The target was a DUF3540 domain-containing protein from Myxococcota.

Target sequence: MSDSSASSEGARGAHLAWAKGGTAELVSLADDAIVLRSTTPAPPGARLEATFEGRAVKIKSHGTHKEADGSFTLKGRLVDANRELRDALARVAQGVG

Starting antibody Fv, with each chain numbered sequentially: VH: QVQLQESGPGLVAPSQSLSITCTVSGFSLTSYDINWVRQPPGKGLEWLGMIWDEGGTDYNSALKSRLSISKDNSKSQVFLKMNSLHTDDTARYYCARDDGDDRDYWGQGTTVTVSS VL: DIVLTQSPASLSASVGETVTITCRASGNIYGLLAWYQQKQGKSPQLLVYYTNKLADGVPSRFSGSGSGTQYSLKINSLQPDDFGSYYCQHSHSFPWTFGGGTKLEIK

All structures and changes in binding were computational predictions, and none was confirmed by measurement.

A variant combining heavy D33Y and light W96A ranked far worse than the starting design, the initial baseline. Heavy Asp33 had formed a salt bridge with target Lys60, and light Trp96 had rested against target Pro44. The variant could not be placed reliably; losing the charge, the ring or both may have been responsible.

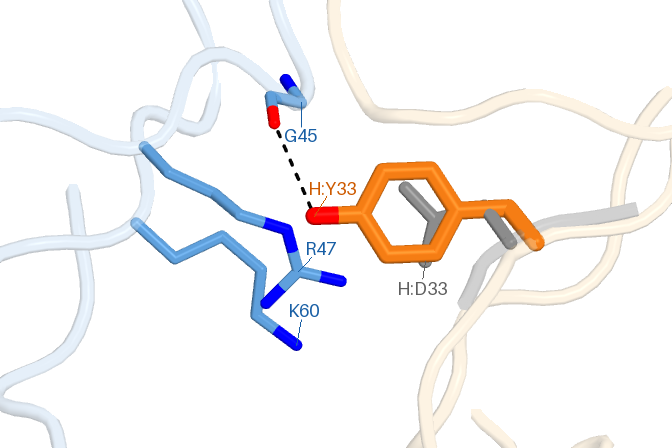
Heavy D33Y near target Gly45, Arg47 and Lys60, with the old side chain gray, the new one orange and target residues blue. Each close-up shows one of several predicted models, with close polar atoms joined by dashes; a bond that most other predictions lack is treated as absent in the text.

Heavy S31R, Y32D and D33T with light L32F scored far below the baseline. Heavy Arg31 and Asp32 formed salt bridges with target Asp80 and Arg47, and light Phe32 covered target Pro41 through Pro43. However, heavy Thr33 only grazed target Lys60, and the backbone hydrogen bond between heavy Gly100 and target Ala46 disappeared. The new charge pairs apparently could not compensate.

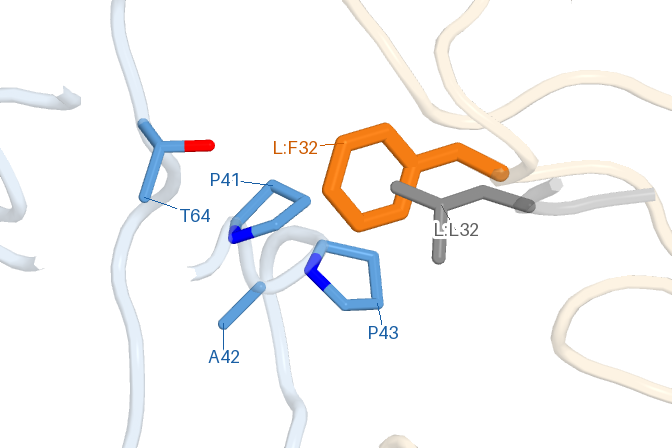
Light L32F beside target Pro41, Ala42, Pro43 and Thr64.

Light S91L and W96F came out ahead in the prediction and were carried into a new baseline. Phe96 lay against target Pro44 as tryptophan had, while Leu91, like serine, only brushed target Pro43 and Pro44. Nonpolar side chains suit proline rings, but the contacts did not explain the gain, which came despite losing the heavy Gly100 hydrogen bond.

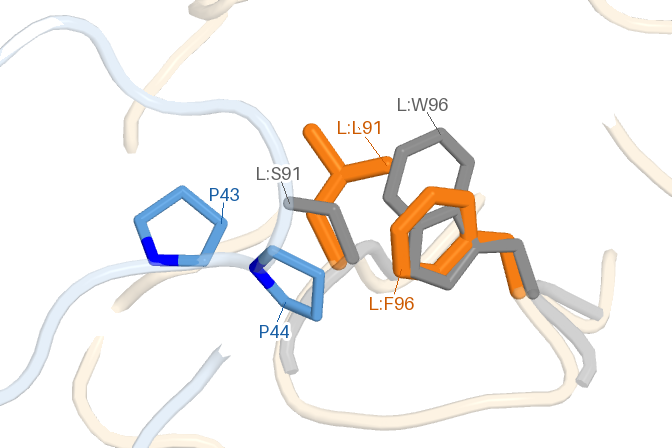
Light S91L and W96F beside target Pro43 and Pro44.

With light Y30I and L32Y, the design was far inferior by the score. Tyr30 had spanned target Pro41, Lys66 and Phe72, whereas isoleucine scarcely reached the patch. Tyr32 hydrogen-bonded to the backbone of target Pro41 and Ala42, but light Tyr50 lost its contact with target Pro43, suggesting that the added ring crowded its neighbor.

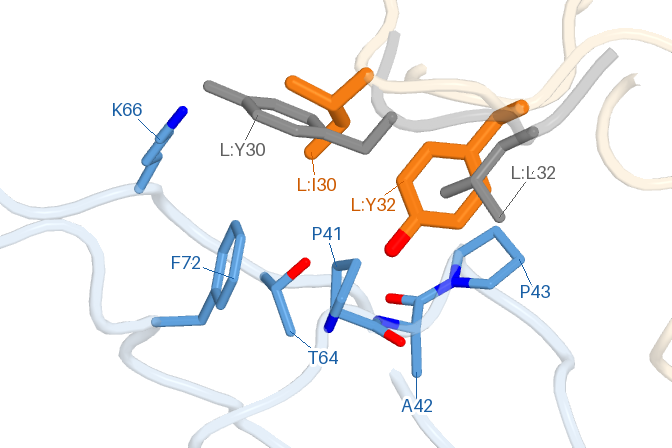
Light L32Y and Y30I near target Pro41, Ala42, Pro43, Lys66 and Phe72.

Heavy D53N and D99K with light Y50L and L91P ranked worse. Heavy Asp53 had formed salt bridges with target Lys60 and Arg77; neutral asparagine offered only a hydrogen bond to Lys60. Heavy Lys99 brought positive charge near target Arg47, and light Leu50 left target Pro43, which light Pro91 now contacted. A poorer charge match was a plausible cause.

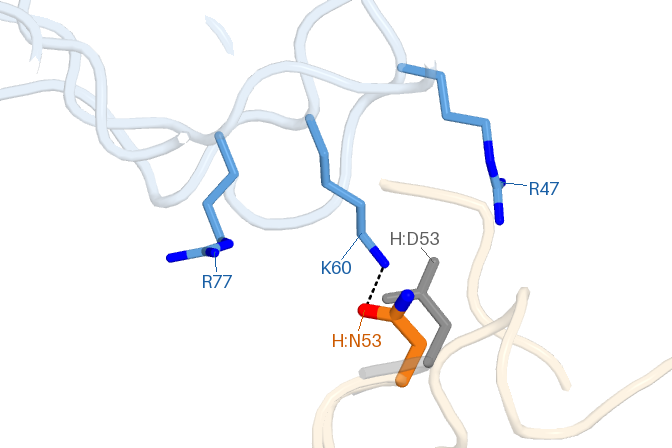
Heavy D53N near target Arg47, Lys60 and Arg77.

Heavy W52Y and G100N came out far behind in the prediction. Trp52 had covered target Pro44, Gly45, Lys60 and His62, but the smaller tyrosine kept only Pro44 and His62. Asn100 leaned on target Arg47, and heavy Glu54 gained a hydrogen bond to target His62, yet these seemed poor substitutes for the broad indole ring.

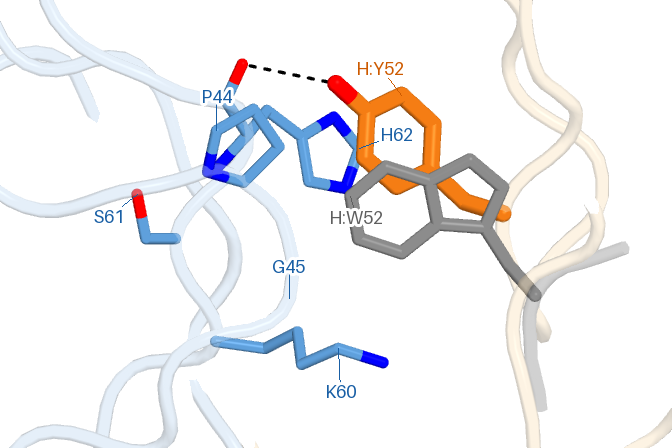
Heavy W52Y near target Pro44, Gly45, Lys60 and His62.

Heavy S31D and E54I scored above the baseline, and both were kept. Asp31 preserved the backbone hydrogen bond to target Arg47 while adding a complementary charge nearby. Ile54 lay along target Arg77, as glutamate had, perhaps suiting its aliphatic stem. The heavy Gly100 hydrogen bond returned, although heavy Asp53 lost its salt bridge to target Lys60. Neither mutation could be credited alone.

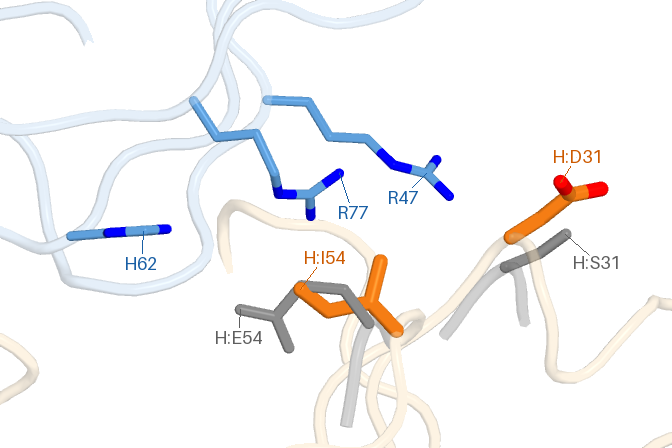
Heavy E54I and S31D near target Arg47, His62 and Arg77.

Light Y50S and F94G left the ranking about level, so the baseline stood. The rings had touched target Pro43 and Pro44, respectively, and neither replacement made a lasting contact. Heavy Asp53 regained target Lys60 and heavy Asp31 hydrogen-bonded to target Arg77, possibly offsetting these losses and reduced packing by heavy Trp52 and Ile54.

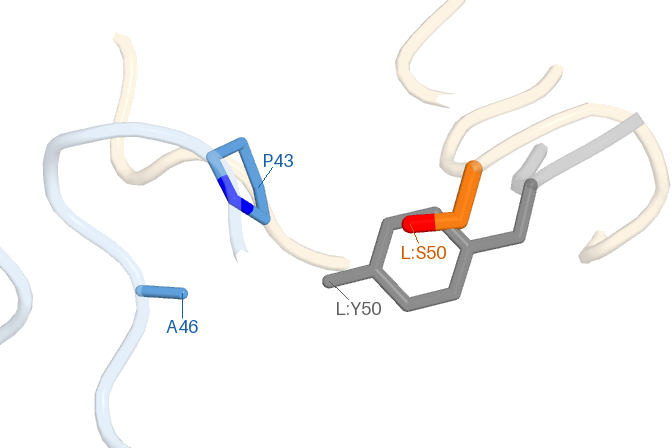
Light Y50S near target Pro43 and Ala46.

Pairing heavy Y32W with light F94S proved far inferior by the score. Heavy Trp32 met target Arg47 as tyrosine had, while light Ser94 let go of target Pro44. The heavy Ile54 contact and Gly100 hydrogen bond also vanished. Since glycine had been tolerated at light position 94, the bulkier tryptophan may have contributed.

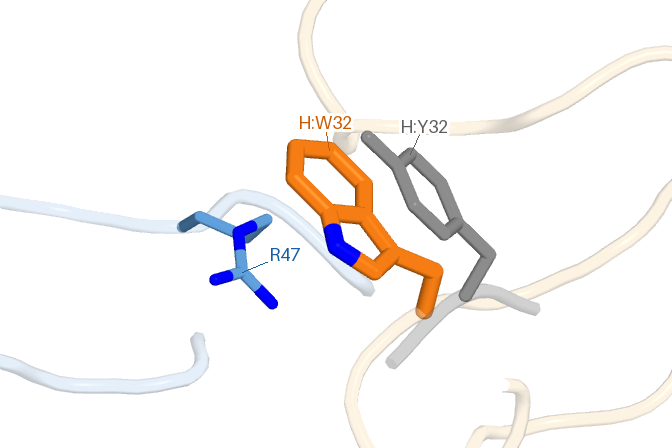
Heavy Y32W beside target Arg47.

Light Y50T and F96R scored about the same as the baseline and were not adopted. Thr50 gave up target Pro43, again suggesting that this ring was dispensable. Arg96 exchanged packing against target Pro44 for a hydrogen bond to its backbone, so a long polar side chain could apparently serve here too.

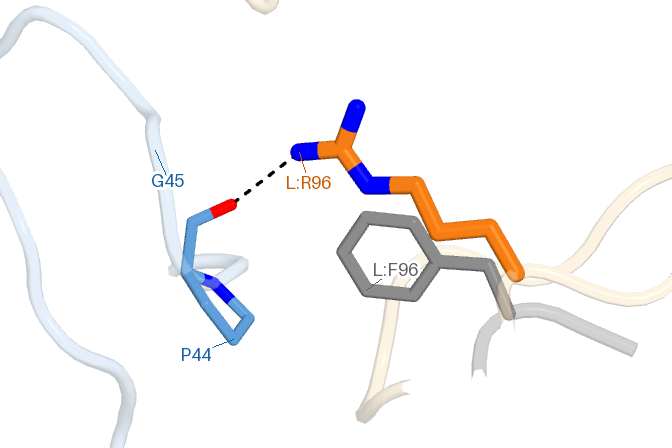
Light F96R beside target Pro44 and Gly45.

Heavy G100E with light L32S came out behind in the prediction. Heavy Glu100 lay against target Arg47 without a salt bridge, and the backbone bond to target Ala46 was lost. Light Leu32 had covered target Pro41 through Pro43, but serine merely skimmed Pro43, which light Leu91 also released. Thinner nonpolar coverage probably contributed, and heavy Asp101 lost its salt bridge to target Lys20.

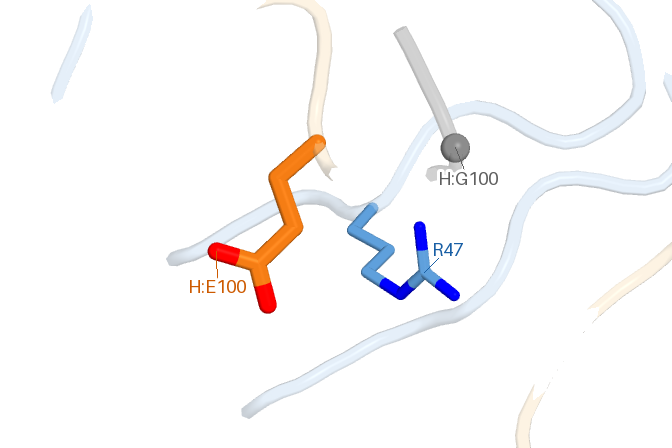
Heavy G100E beside target Arg47, with the baseline superimposed on the variant's model.

Light F94M and F96G ranked far worse. Both phenylalanines had pressed against target Pro44; methionine made only a glancing contact, and glycine no persistent one. Each ring had been replaced in an earlier variant with little net change, so withdrawing both from this proline may have been too much.

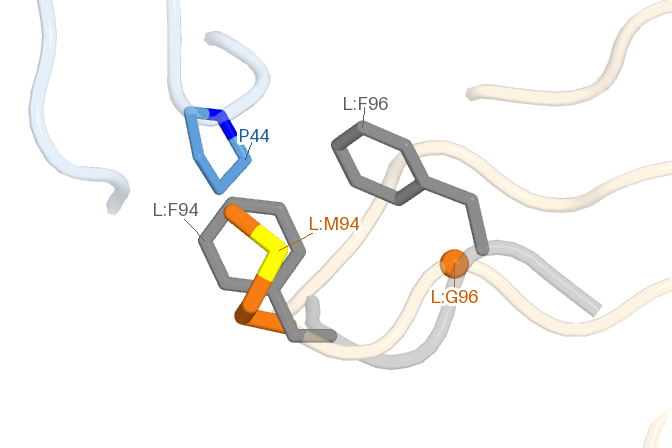
Light F94M and F96G beside target Pro44.

Heavy D53R, D99I and D101Y with light S93P scored far below the baseline. No dependable complex emerged. The mutations removed aspartates that had been paired with target Arg77 and Lys20 or close to target Arg47, and introduced an arginine. Repulsion from this basic surface was plausible, although the proline could also have distorted light CDR3.

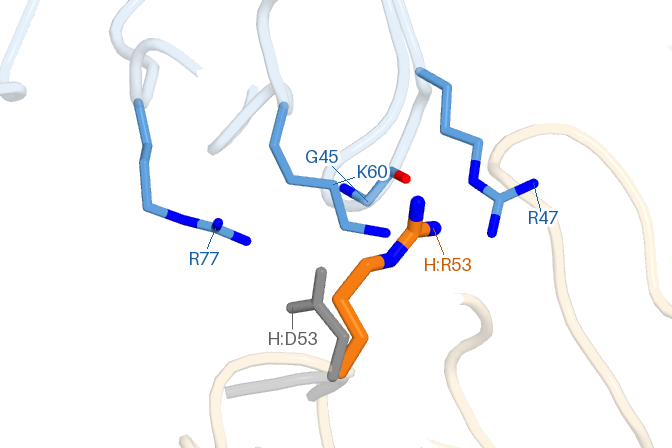
Heavy D53R, superimposed on the baseline complex, near target Gly45, Arg47, Lys60 and Arg77.

Heavy Y32A with light Y30K, L91Y and F94Y came out roughly even in the prediction, leaving the baseline in place. Heavy Ala32 lost target Arg47, light Lys30 kept only target Pro41, and light Tyr91 still met target Pro43. The antibody shifted, with light Tyr94 hydrogen-bonding to the backbone of target His62 and Thr64. Heavy Met50 took over target Pro44 as heavy Trp52 reached target Lys75. New contacts seemingly balanced those surrendered.

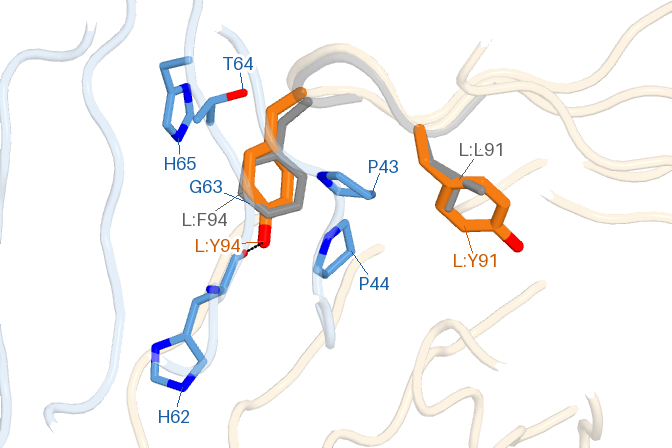
Light F94Y and L91Y near target Pro43, Pro44 and His62 through His65, with the baseline superimposed on the variant's model.

Heavy W52T and light L32Y were together far inferior by the score. Threonine retained none of the tryptophan's contacts, and the antibody moved, losing its links to target Lys20 and Ala46. Light Tyr32 again hydrogen-bonded to the backbone of target Pro41. Both mutations echoed earlier unfavorable variants, so their shares of the decline were uncertain.

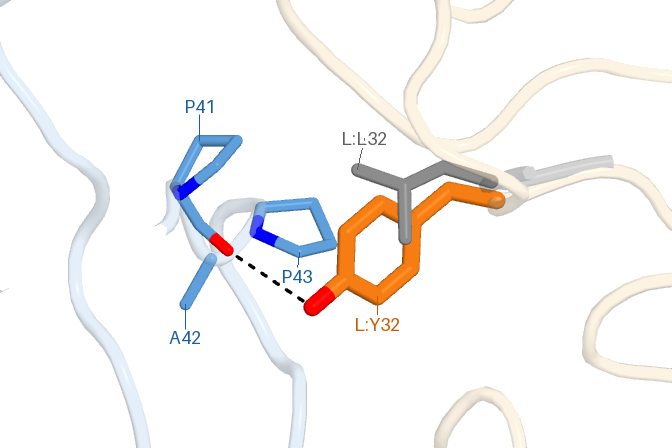
Light L32Y near target Pro41, Ala42 and Pro43, with the baseline superimposed on the variant's model.

Heavy D53Y with light L91V ranked far worse. Its binding geometry was too uncertain to interpret. Tyrosine could not reproduce the salt bridge from heavy Asp53 to target Arg77, and valine shortened a side chain that had touched target Pro43. Every variant replacing this aspartate had fallen behind, suggesting that its charge mattered.

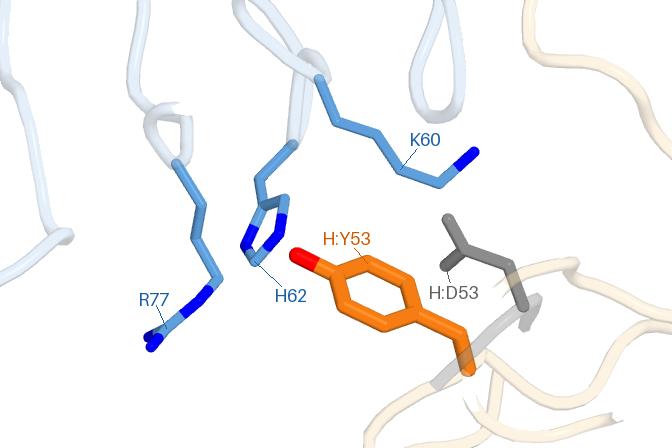
Heavy D53Y near target Lys60, His62 and Arg77.

Heavy D101S and D104A with light I29V and S93R were superior by the score and became the baseline. Heavy Ser101 gave up the salt bridge to target Lys20, and the heavy Gly100 hydrogen bond was lost, while heavy Asp53 recovered target Lys60. Heavy position 104 and light position 29 stayed clear of the target, and light Arg93 only brushed target Pro44. The contacts offered no clear explanation beyond the restored charge pair.

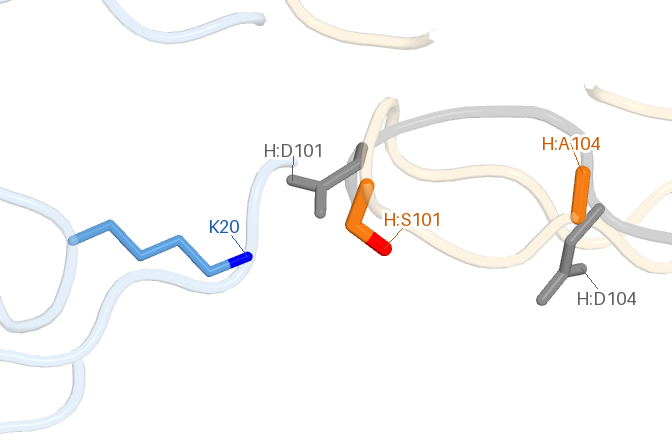
Heavy D101S and D104A, shown with target Lys20.

This design was the best overall, ranking far better than the start with a confidently modelled interface. It carried heavy S31D, E54I, D101S and D104A and light I29V, S91L, S93R and W96F.

Final sequence: VH: QVQLQESGPGLVAPSQSLSITCTVSGFSLTDYDINWVRQPPGKGLEWLGMIWDIGGTDYNSALKSRLSISKDNSKSQVFLKMNSLHTDDTARYYCARDDGSDRAYWGQGTTVTVSS VL: DIVLTQSPASLSASVGETVTITCRASGNVYGLLAWYQQKQGKSPQLLVYYTNKLADGVPSRFSGSGSGTQYSLKINSLQPDDFGSYYCQHLHRFPFTFGGGTKLEIK

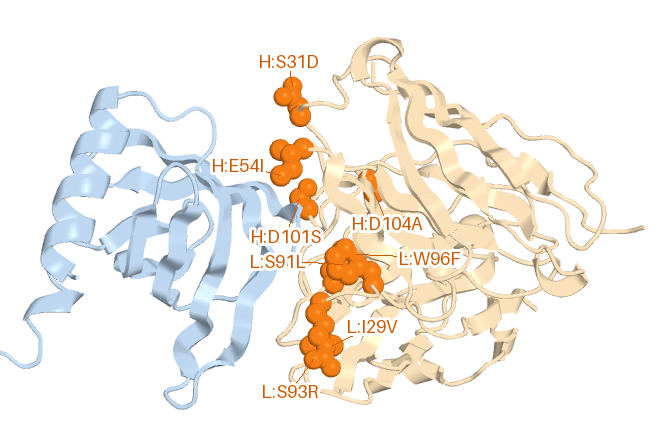
The final complex, with the target pale blue, the antibody pale orange and side chains that differ from the start as orange spheres.

Although mutations were always tested in groups, the predictions favored a consistent pattern. The target's basic patch called for acidic partners: heavy Asp33 at Lys60, heavy Asp53 at Lys60 and Arg77, and perhaps heavy Asp31 near Arg47. Heavy Trp52 supplied a broad ring across target Pro44, Gly45, Lys60 and His62. The target's proline-rich loop suited nonpolar cover from light Tyr30, Leu32, Leu91, Phe94 and Phe96, with some room for side chains that hydrogen-bonded to nearby backbone. Light Tyr50, the salt bridge to target Lys20 and the hydrogen bond to target Ala46 appeared expendable. The predictions argued against removing the charge at heavy position 33 or 53, shrinking heavy Trp52, replacing heavy Gly100, putting aromatic rings or serine at light position 32, and stripping both phenylalanines from target Pro44.